Side-chain replacements in a nanobody modeled against a beta flower domain protein

The target is a 4-fold beta flower domain-containing protein from Chloroflexota.

Target sequence: MRGLIDRKGEQIGYFVGDKLYTMDGEYTGRLEGEYIVNLAGERVWRVVGQGVYSLDQSETIGYISGAPLEHDD

Starting nanobody, numbered sequentially rather than by an antibody scheme: QVQLVESGGGLVQPGGSLRLSCAASRSIDPNYRMGWYRQAPGKERESVASHLANLFIRYADSVKGRFTISRDNAKNTVYLQMNSLKPEDTAVYYCTTRNLSTSEESWGQGTQVTVSS

Co-folded model of the target and the binder:
Amino acid sequence: MRGLIDRKGEQIGYFVGDKLYTMDGEYTGRLEGEYIVNLAGERVWRVVGQGVYSLDQSETIGYISGAPLEHDD
Amino acid sequence: QVQLVESGGGLVQPGGSLRLSCAASRSIDPNYRMGWYRQAPGKERESVASHLANLFIRYADSVKGRFTISRDNAKNTVYLQMNSLKPEDTAVYYCTTRNLSTSEESWGQGTQVTVSS
């Protein structure tokens, strides 16, 4: 699981594989190539490395956390 | 600085509909969280709806199923479609933005919605 973190350091969503979820656990989008895409299929943000940017990359939206936490099974 | 101008308020009978508009002075893009708040006389201001990048859309429980937030990026405008209006929806409605990159917030001056017989 990788968190989607805004610039204030608040987690606004999370990824399980390529699927993006709200903090309430609702499927709301996905990672497609280097883009975050909503359920309507619209590209909304671009991912470069761990960074998440506006589509024209003029603004930083946040980042995707890079370190998965281990789970108890 | 984003300047916000609300319109579309007015007087309407219970069960009626109104569509509020919020025009932004510059491009509103996916990095802006857009929202609507309302404040009734003698009550605290409350969040009504918010919209971020068509990924994160939230509504207050009291308006779910009746209100819909949407945006038109070509017009730099956010809408609040208000259906099945009730007297308890009477309030001044404020459009708000928050830039996720800078945390800058902006508020409109408000538009009055009155639901009465």

All structures and changes in binding described here are predictions, not measurements.

The first candidate changes binder leucine 55 to tyrosine. This CDR2 leucine rests against target Leu20, Thr28, Ile36, Asn38, Val44 and Trp45, and its backbone hydrogen-bonds to Thr28. Here the replacement lowers predicted binding. No reliable bound arrangement emerges, possibly because a long, rigid ring fits this largely nonpolar pocket poorly. The starting design remains the incumbent, the best design so far.

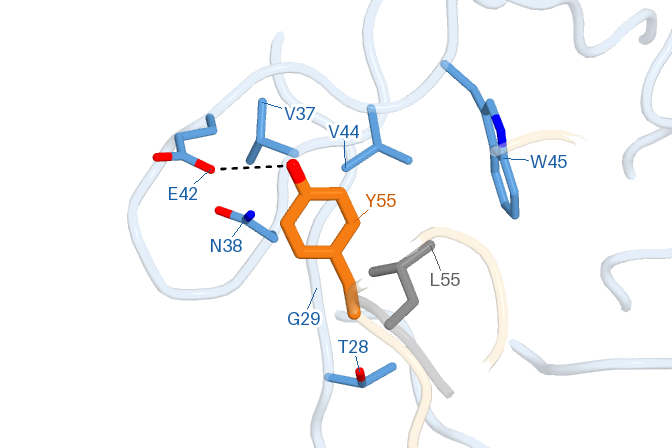
Leucine 55 to tyrosine near target Thr28, Asn38, Val44 and Trp45, with the old side chain gray, the new one orange and target residues blue. In every panel, a dashed line is a polar contact in that particular model; some don't hold up in repeat predictions, and the text doesn't count them.

The next candidate changes binder proline 30, which lies against target Val44 from CDR1, to asparagine. As far as predicted binding goes, this is highly beneficial, and the candidate becomes the incumbent. Asn30 still touches Val44, hydrogen-bonds to its backbone, and uses its own backbone to bond with target Trp45. Binder Ala53 also reaches Val44, while binder Ser101 loses a hydrogen bond to target Glu59. Proline lacks a backbone NH and restricts the loop, so removing it probably lets CDR1 pair with this target strand.

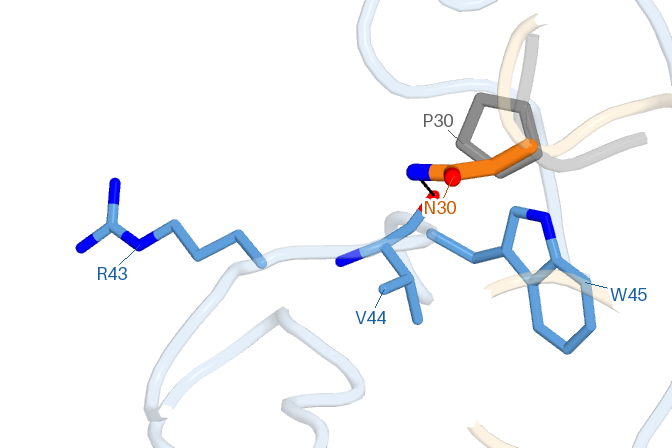
Proline 30 to asparagine, beside target Arg43, Val44 and Trp45.

What is modeled next is binder asparagine 30 to leucine together with alanine 53 to leucine, both at residues contacting target Val44 and Trp45. The pair appears to impair binding severely. The complex cannot be placed with confidence. Crowding is plausible, but neither replacement can be blamed alone.

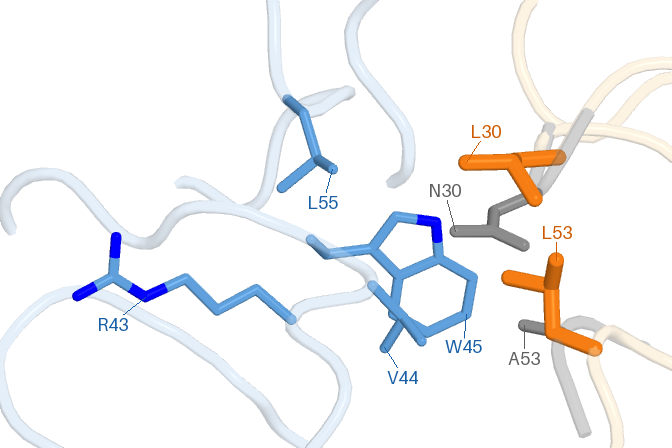
Asparagine 30 to leucine and alanine 53 to leucine, near target Arg43, Val44 and Trp45.

Binder Arg33, in CDR1, only grazes target Ile12. Where arginine 33 to asparagine is introduced, the predicted affinity slips. Asn33 makes no lasting target contact, although binder Ser101 regains its bond to target Glu59. These small shifts do not explain the decline.

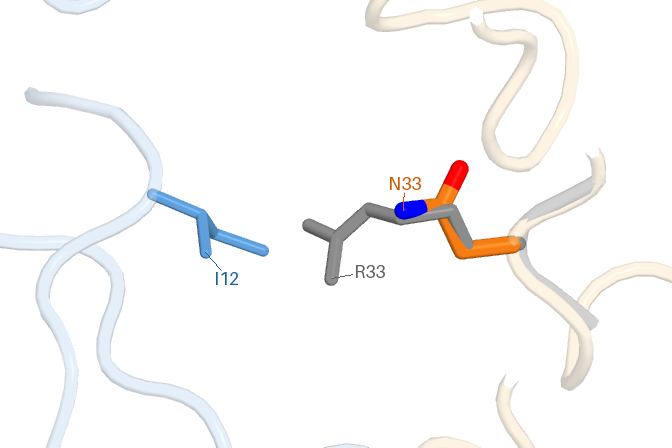
Arginine 33 to asparagine, beside target Ile12.

In CDR3, binder serine 101 is changed to glutamine. The serine touches target Glu59 and hydrogen-bonds through its backbone to target Arg7. Here the replacement weakens modeled binding. Gln101 contacts both residues and hydrogen-bonds to Arg7 and the backbone of target Thr60. The added contacts may not repay the cost of immobilizing a longer side chain.

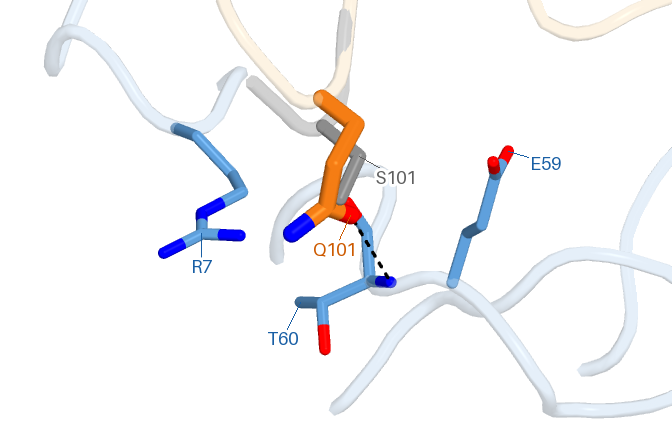
Serine 101 to glutamine, among target Arg7, Glu59 and Thr60.

The following candidate combines binder methionine 34 to valine with asparagine 54 to glycine. Met34 has no stable target contact, and Asn54 brushes target Thr28, Asn38, Ala40 and Glu42. In terms of predicted binding, the combination is beneficial, and both replacements pass into the new incumbent. Val34 has no stable contact either, Gly54 skims Thr28 and Asn38, and the backbone of binder Ala53 gains a hydrogen bond to Asn38. Glycine may let CDR2 turn more comfortably, though the two contributions are not separated.

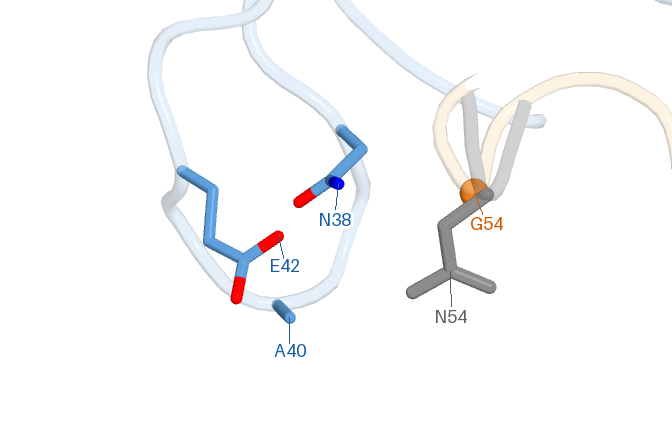
Asparagine 54 to glycine, near target Asn38, Ala40 and Glu42.

Binder alanine 53 to methionine is then modeled with leucine 55 to tryptophan. Ala53 sits against target Val44 and Trp45 and bonds to Asn38, while Leu55 fills the adjoining pocket. Together the replacements appear to impair binding greatly. No dependable complex is obtained, and either larger side chain could be obstructing the fit.

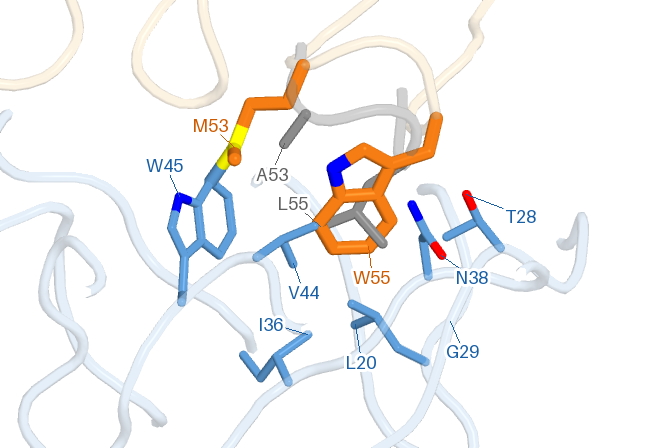
Alanine 53 to methionine and leucine 55 to tryptophan, near target Leu20, Ile36, Val44 and Trp45.

Binder Asn99, in CDR3, hydrogen-bonds to target Glu59. With asparagine 99 changed to isoleucine, the computed affinity falls. Ile99 holds no consistent target contact, and binder Ser101 loses a hydrogen bond to target Arg7. A hydrocarbon side chain offers a carboxylate no partner, which probably accounts for the loss.

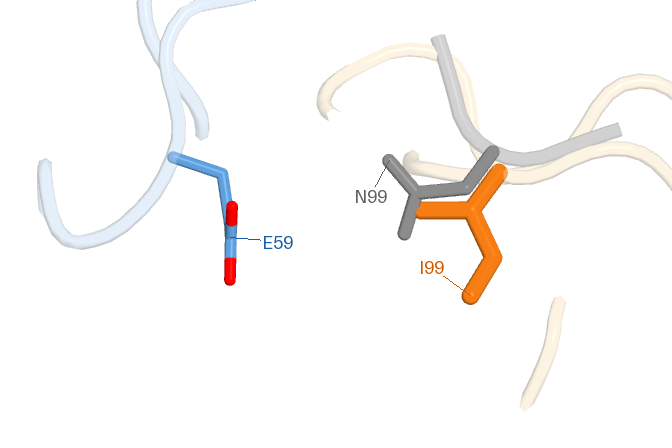
Asparagine 99 to isoleucine, beside target Glu59.

Another candidate changes binder leucine 52, which leans on target Trp45 from CDR2, to proline. Here the replacement sharply lowers predicted binding. The model finds no convincing placement for the nanobody. Proline probably fails to reproduce leucine's fit against the indole ring, and it may also distort the loop.

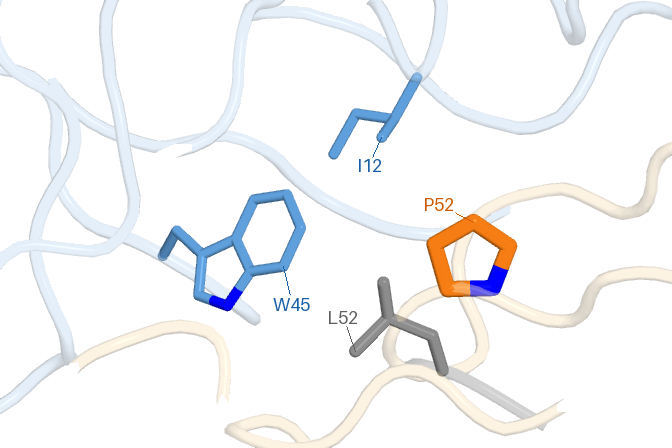
Leucine 52 to proline, near target Ile12 and Trp45.

Binder alanine 53 to asparagine puts an amide where a methyl group meets target Val44 and Trp45. For predicted binding, this is strongly detrimental. The bound arrangement becomes uncertain, suggesting that this nonpolar spot has little room for a larger group.

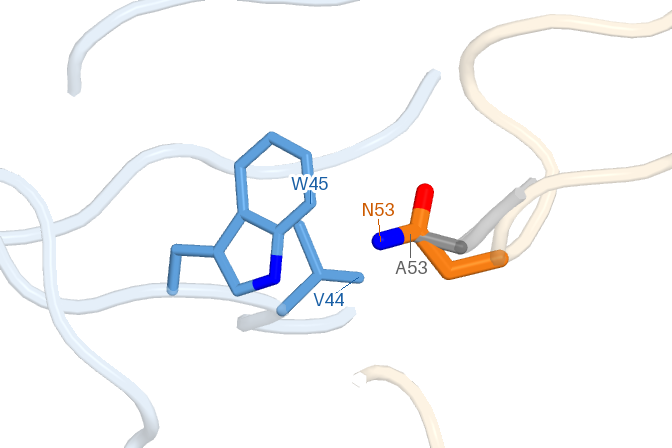
Alanine 53 to asparagine, beside target Val44 and Trp45.

The next candidate changes the same binder residue, alanine 53, to aspartate, against the same Val44 and Trp45 surface. In the model, it appears to impair binding heavily. Again no trustworthy complex results. Burying a charge would add a penalty to the likely crowding.

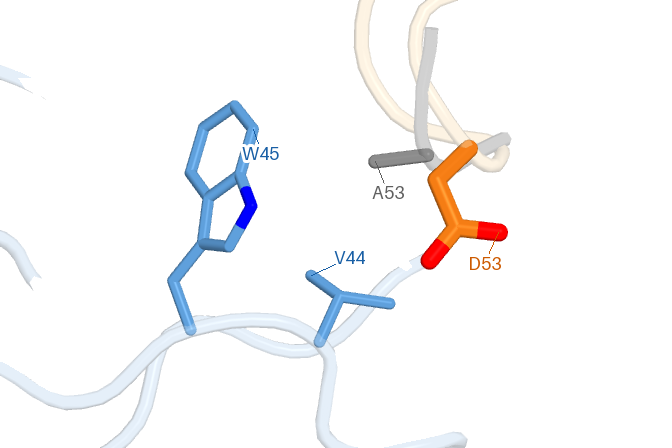
Alanine 53 to aspartate, beside target Val44 and Trp45.

Binder asparagine 30 to phenylalanine is paired with asparagine 99 to histidine. Asn30 contacts target Val44 and Trp45, and Asn99 bonds to target Glu59. Where both are replaced, the predicted affinity is roughly preserved, and the incumbent stays. Phe30 keeps the backbone bond to Trp45 and rests on Val44 and target Glu42. His99 touches Glu59 without the hydrogen bond, and binder Leu100 reaches target Ile61. The backbone may matter more than the side chain at position 30, although opposing effects could be canceling.

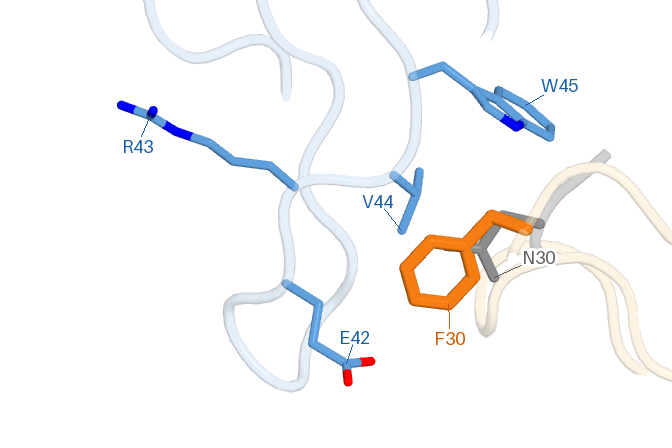
Asparagine 30 to phenylalanine, near target Glu42, Arg43, Val44 and Trp45.

Binder leucine 52 to tryptophan enlarges a side chain that lies on target Trp45. Here the replacement greatly reduces expected binding. No well-defined complex forms in the model, probably because the double ring cannot fit the space that leucine occupies.

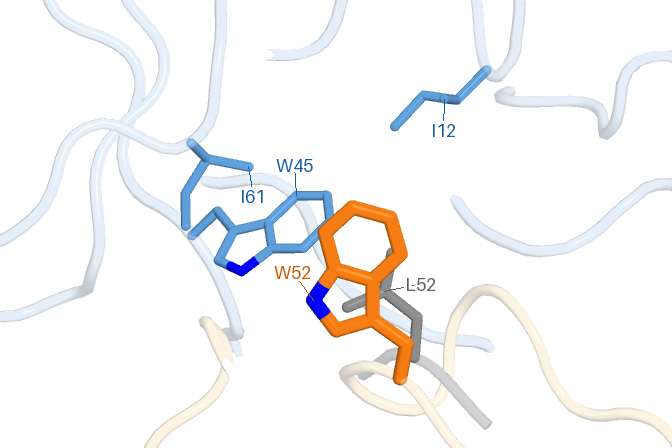
Leucine 52 to tryptophan, among target Ile12, Trp45 and Ile61.

Binder leucine 52 to alanine shortens that same Trp45-facing side chain. As far as modeled binding goes, this is highly detrimental. Ala52 makes no sustained target contact, and binder Ser101 trades a bond to target Arg7 for bonds to Glu59 and the Thr60 backbone. With proline, tryptophan and alanine all faring badly, the site seems to need leucine's size and shape.

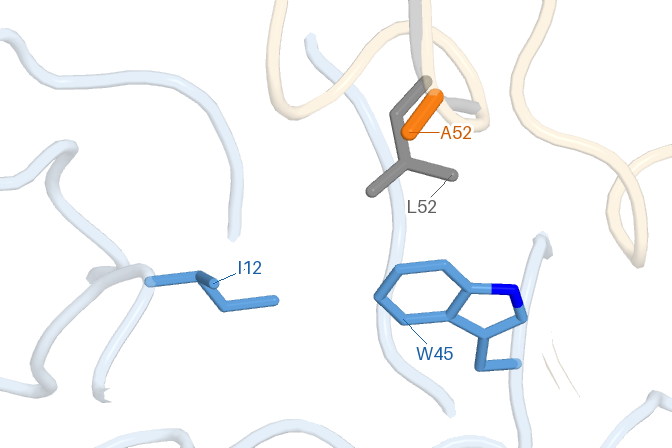
Leucine 52 to alanine, near target Ile12 and Trp45.

What is modeled next is binder asparagine 99 to arginine, at the residue hydrogen-bonded to target Glu59. It appears to enhance binding, and this candidate becomes the incumbent. Arg99 forms a salt bridge with Glu59, binder Arg58 forms another with target Asp24, and binder Leu100 settles on target Trp45 and Ile61. Hydrogen bonds from binder Asn31 to Glu59 and binder Ser101 to target Arg7 are lost. Complementary charge, which isoleucine cannot supply and histidine supplies weakly at best, is the likely advantage.

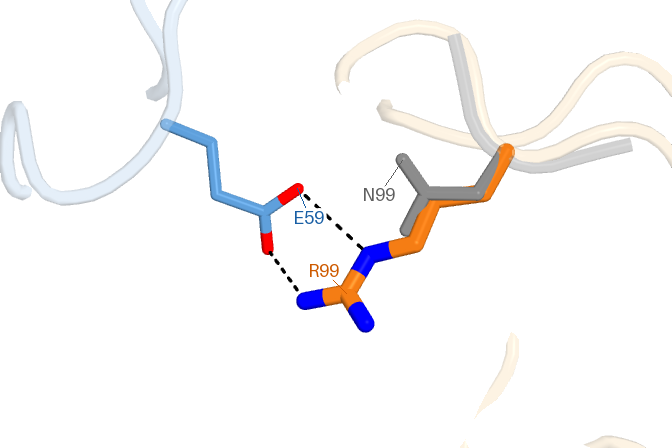
Asparagine 99 to arginine, beside target Glu59.

Binder leucine 55 to phenylalanine alters the occupant of the pocket formed by target Leu20, Thr28, Ile36, Asn38, Val44 and Trp45. With this replacement, the predicted affinity drops steeply. Phe55 keeps all of leucine's contacts, but binder Asn30 loses its backbone bond to Trp45 and binder Ala53 leaves Val44. The ring apparently fits only by displacing neighboring parts of the binder, consistent with the result for tyrosine.

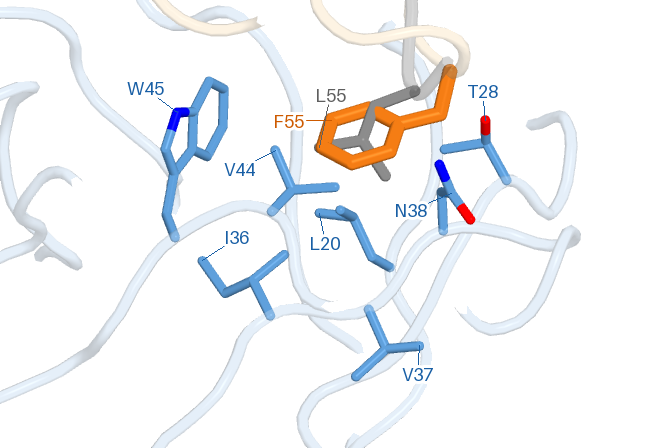
Leucine 55 to phenylalanine, among target Leu20, Thr28, Ile36, Asn38, Val44 and Trp45.

Binder glycine 54, in light contact with target Thr28 and Asn38, is changed to serine. Here the replacement lowers computed binding. Ser54 hydrogen-bonds to Asn38, but binder Ala53 loses its own bond to Asn38 and its contact with target Val44, and binder Leu100 leaves target Trp45. Even a small side chain seems to disturb this turn, supporting a role for glycine in the earlier paired gain.

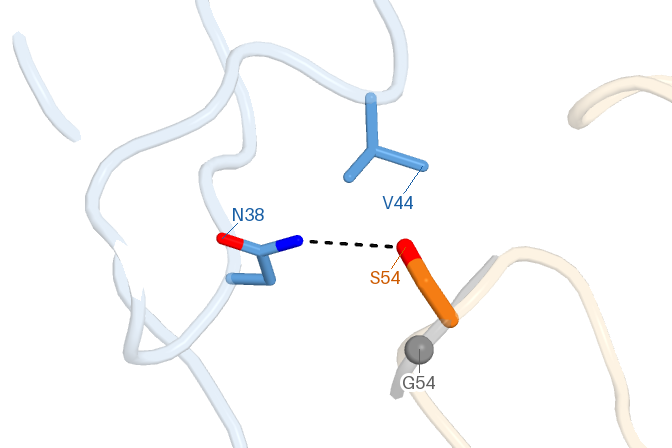
Glycine 54 to serine, near target Asn38 and Val44.

Binder alanine 53 to tryptophan puts a large ring at the residue that touches target Val44 and Trp45 and bonds to Asn38. For predicted binding, this is severely detrimental. The nanobody has no credible placement, as with every enlargement of this residue, which points to a lack of space.

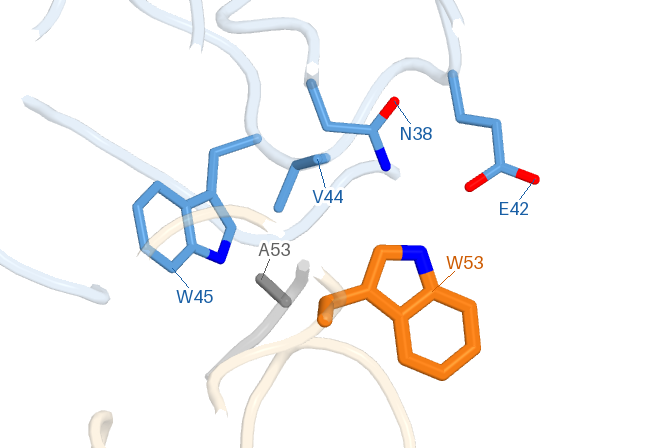
Alanine 53 to tryptophan, near target Asn38, Glu42, Val44 and Trp45.

The best design overall carries proline 30 to asparagine, methionine 34 to valine, asparagine 54 to glycine and asparagine 99 to arginine. Its predicted binding is far better than that of the starting nanobody, and its interface is modeled with confidence.

Final sequence: QVQLVESGGGLVQPGGSLRLSCAASRSIDNNYRVGWYRQAPGKERESVASHLAGLFIRYADSVKGRFTISRDNAKNTVYLQMNSLKPEDTAVYYCTTRRLSTSEESWGQGTQVTVSS

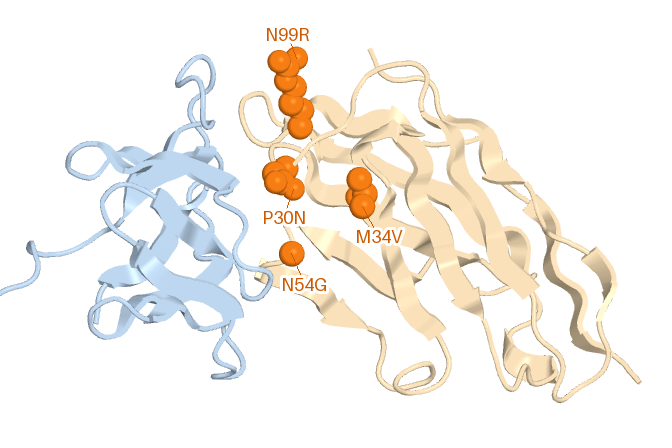
The final complex, with the target pale blue, the binder pale orange and side chains that differ from the start as orange spheres.

The predictions favor a binder that fits closely around target Val44 and Trp45. In CDR2, this means leucine at 52 against Trp45, a small alanine at 53, glycine at 54, and leucine at 55 in the pocket lined by target Leu20 and Ile36. Binder Phe56, never varied, covers the neighboring patch that includes target Leu4, Ile12 and Thr22. In CDR1, position 30 favors a residue whose backbone can bond to Trp45, such as asparagine, and position 33 favors arginine over asparagine.

The acidic residues of the target pair with binder arginines, Glu59 with Arg99 and Asp24 with Arg58. Binder Leu100 adds nonpolar contact with target Trp45 and Ile61, and serine is preferred to glutamine at 101. The predictions disfavor proline at 30, a large change in size or shape at 52, added bulk at 53 or 54, aromatic rings at 55, and a nonpolar side chain such as isoleucine at 99.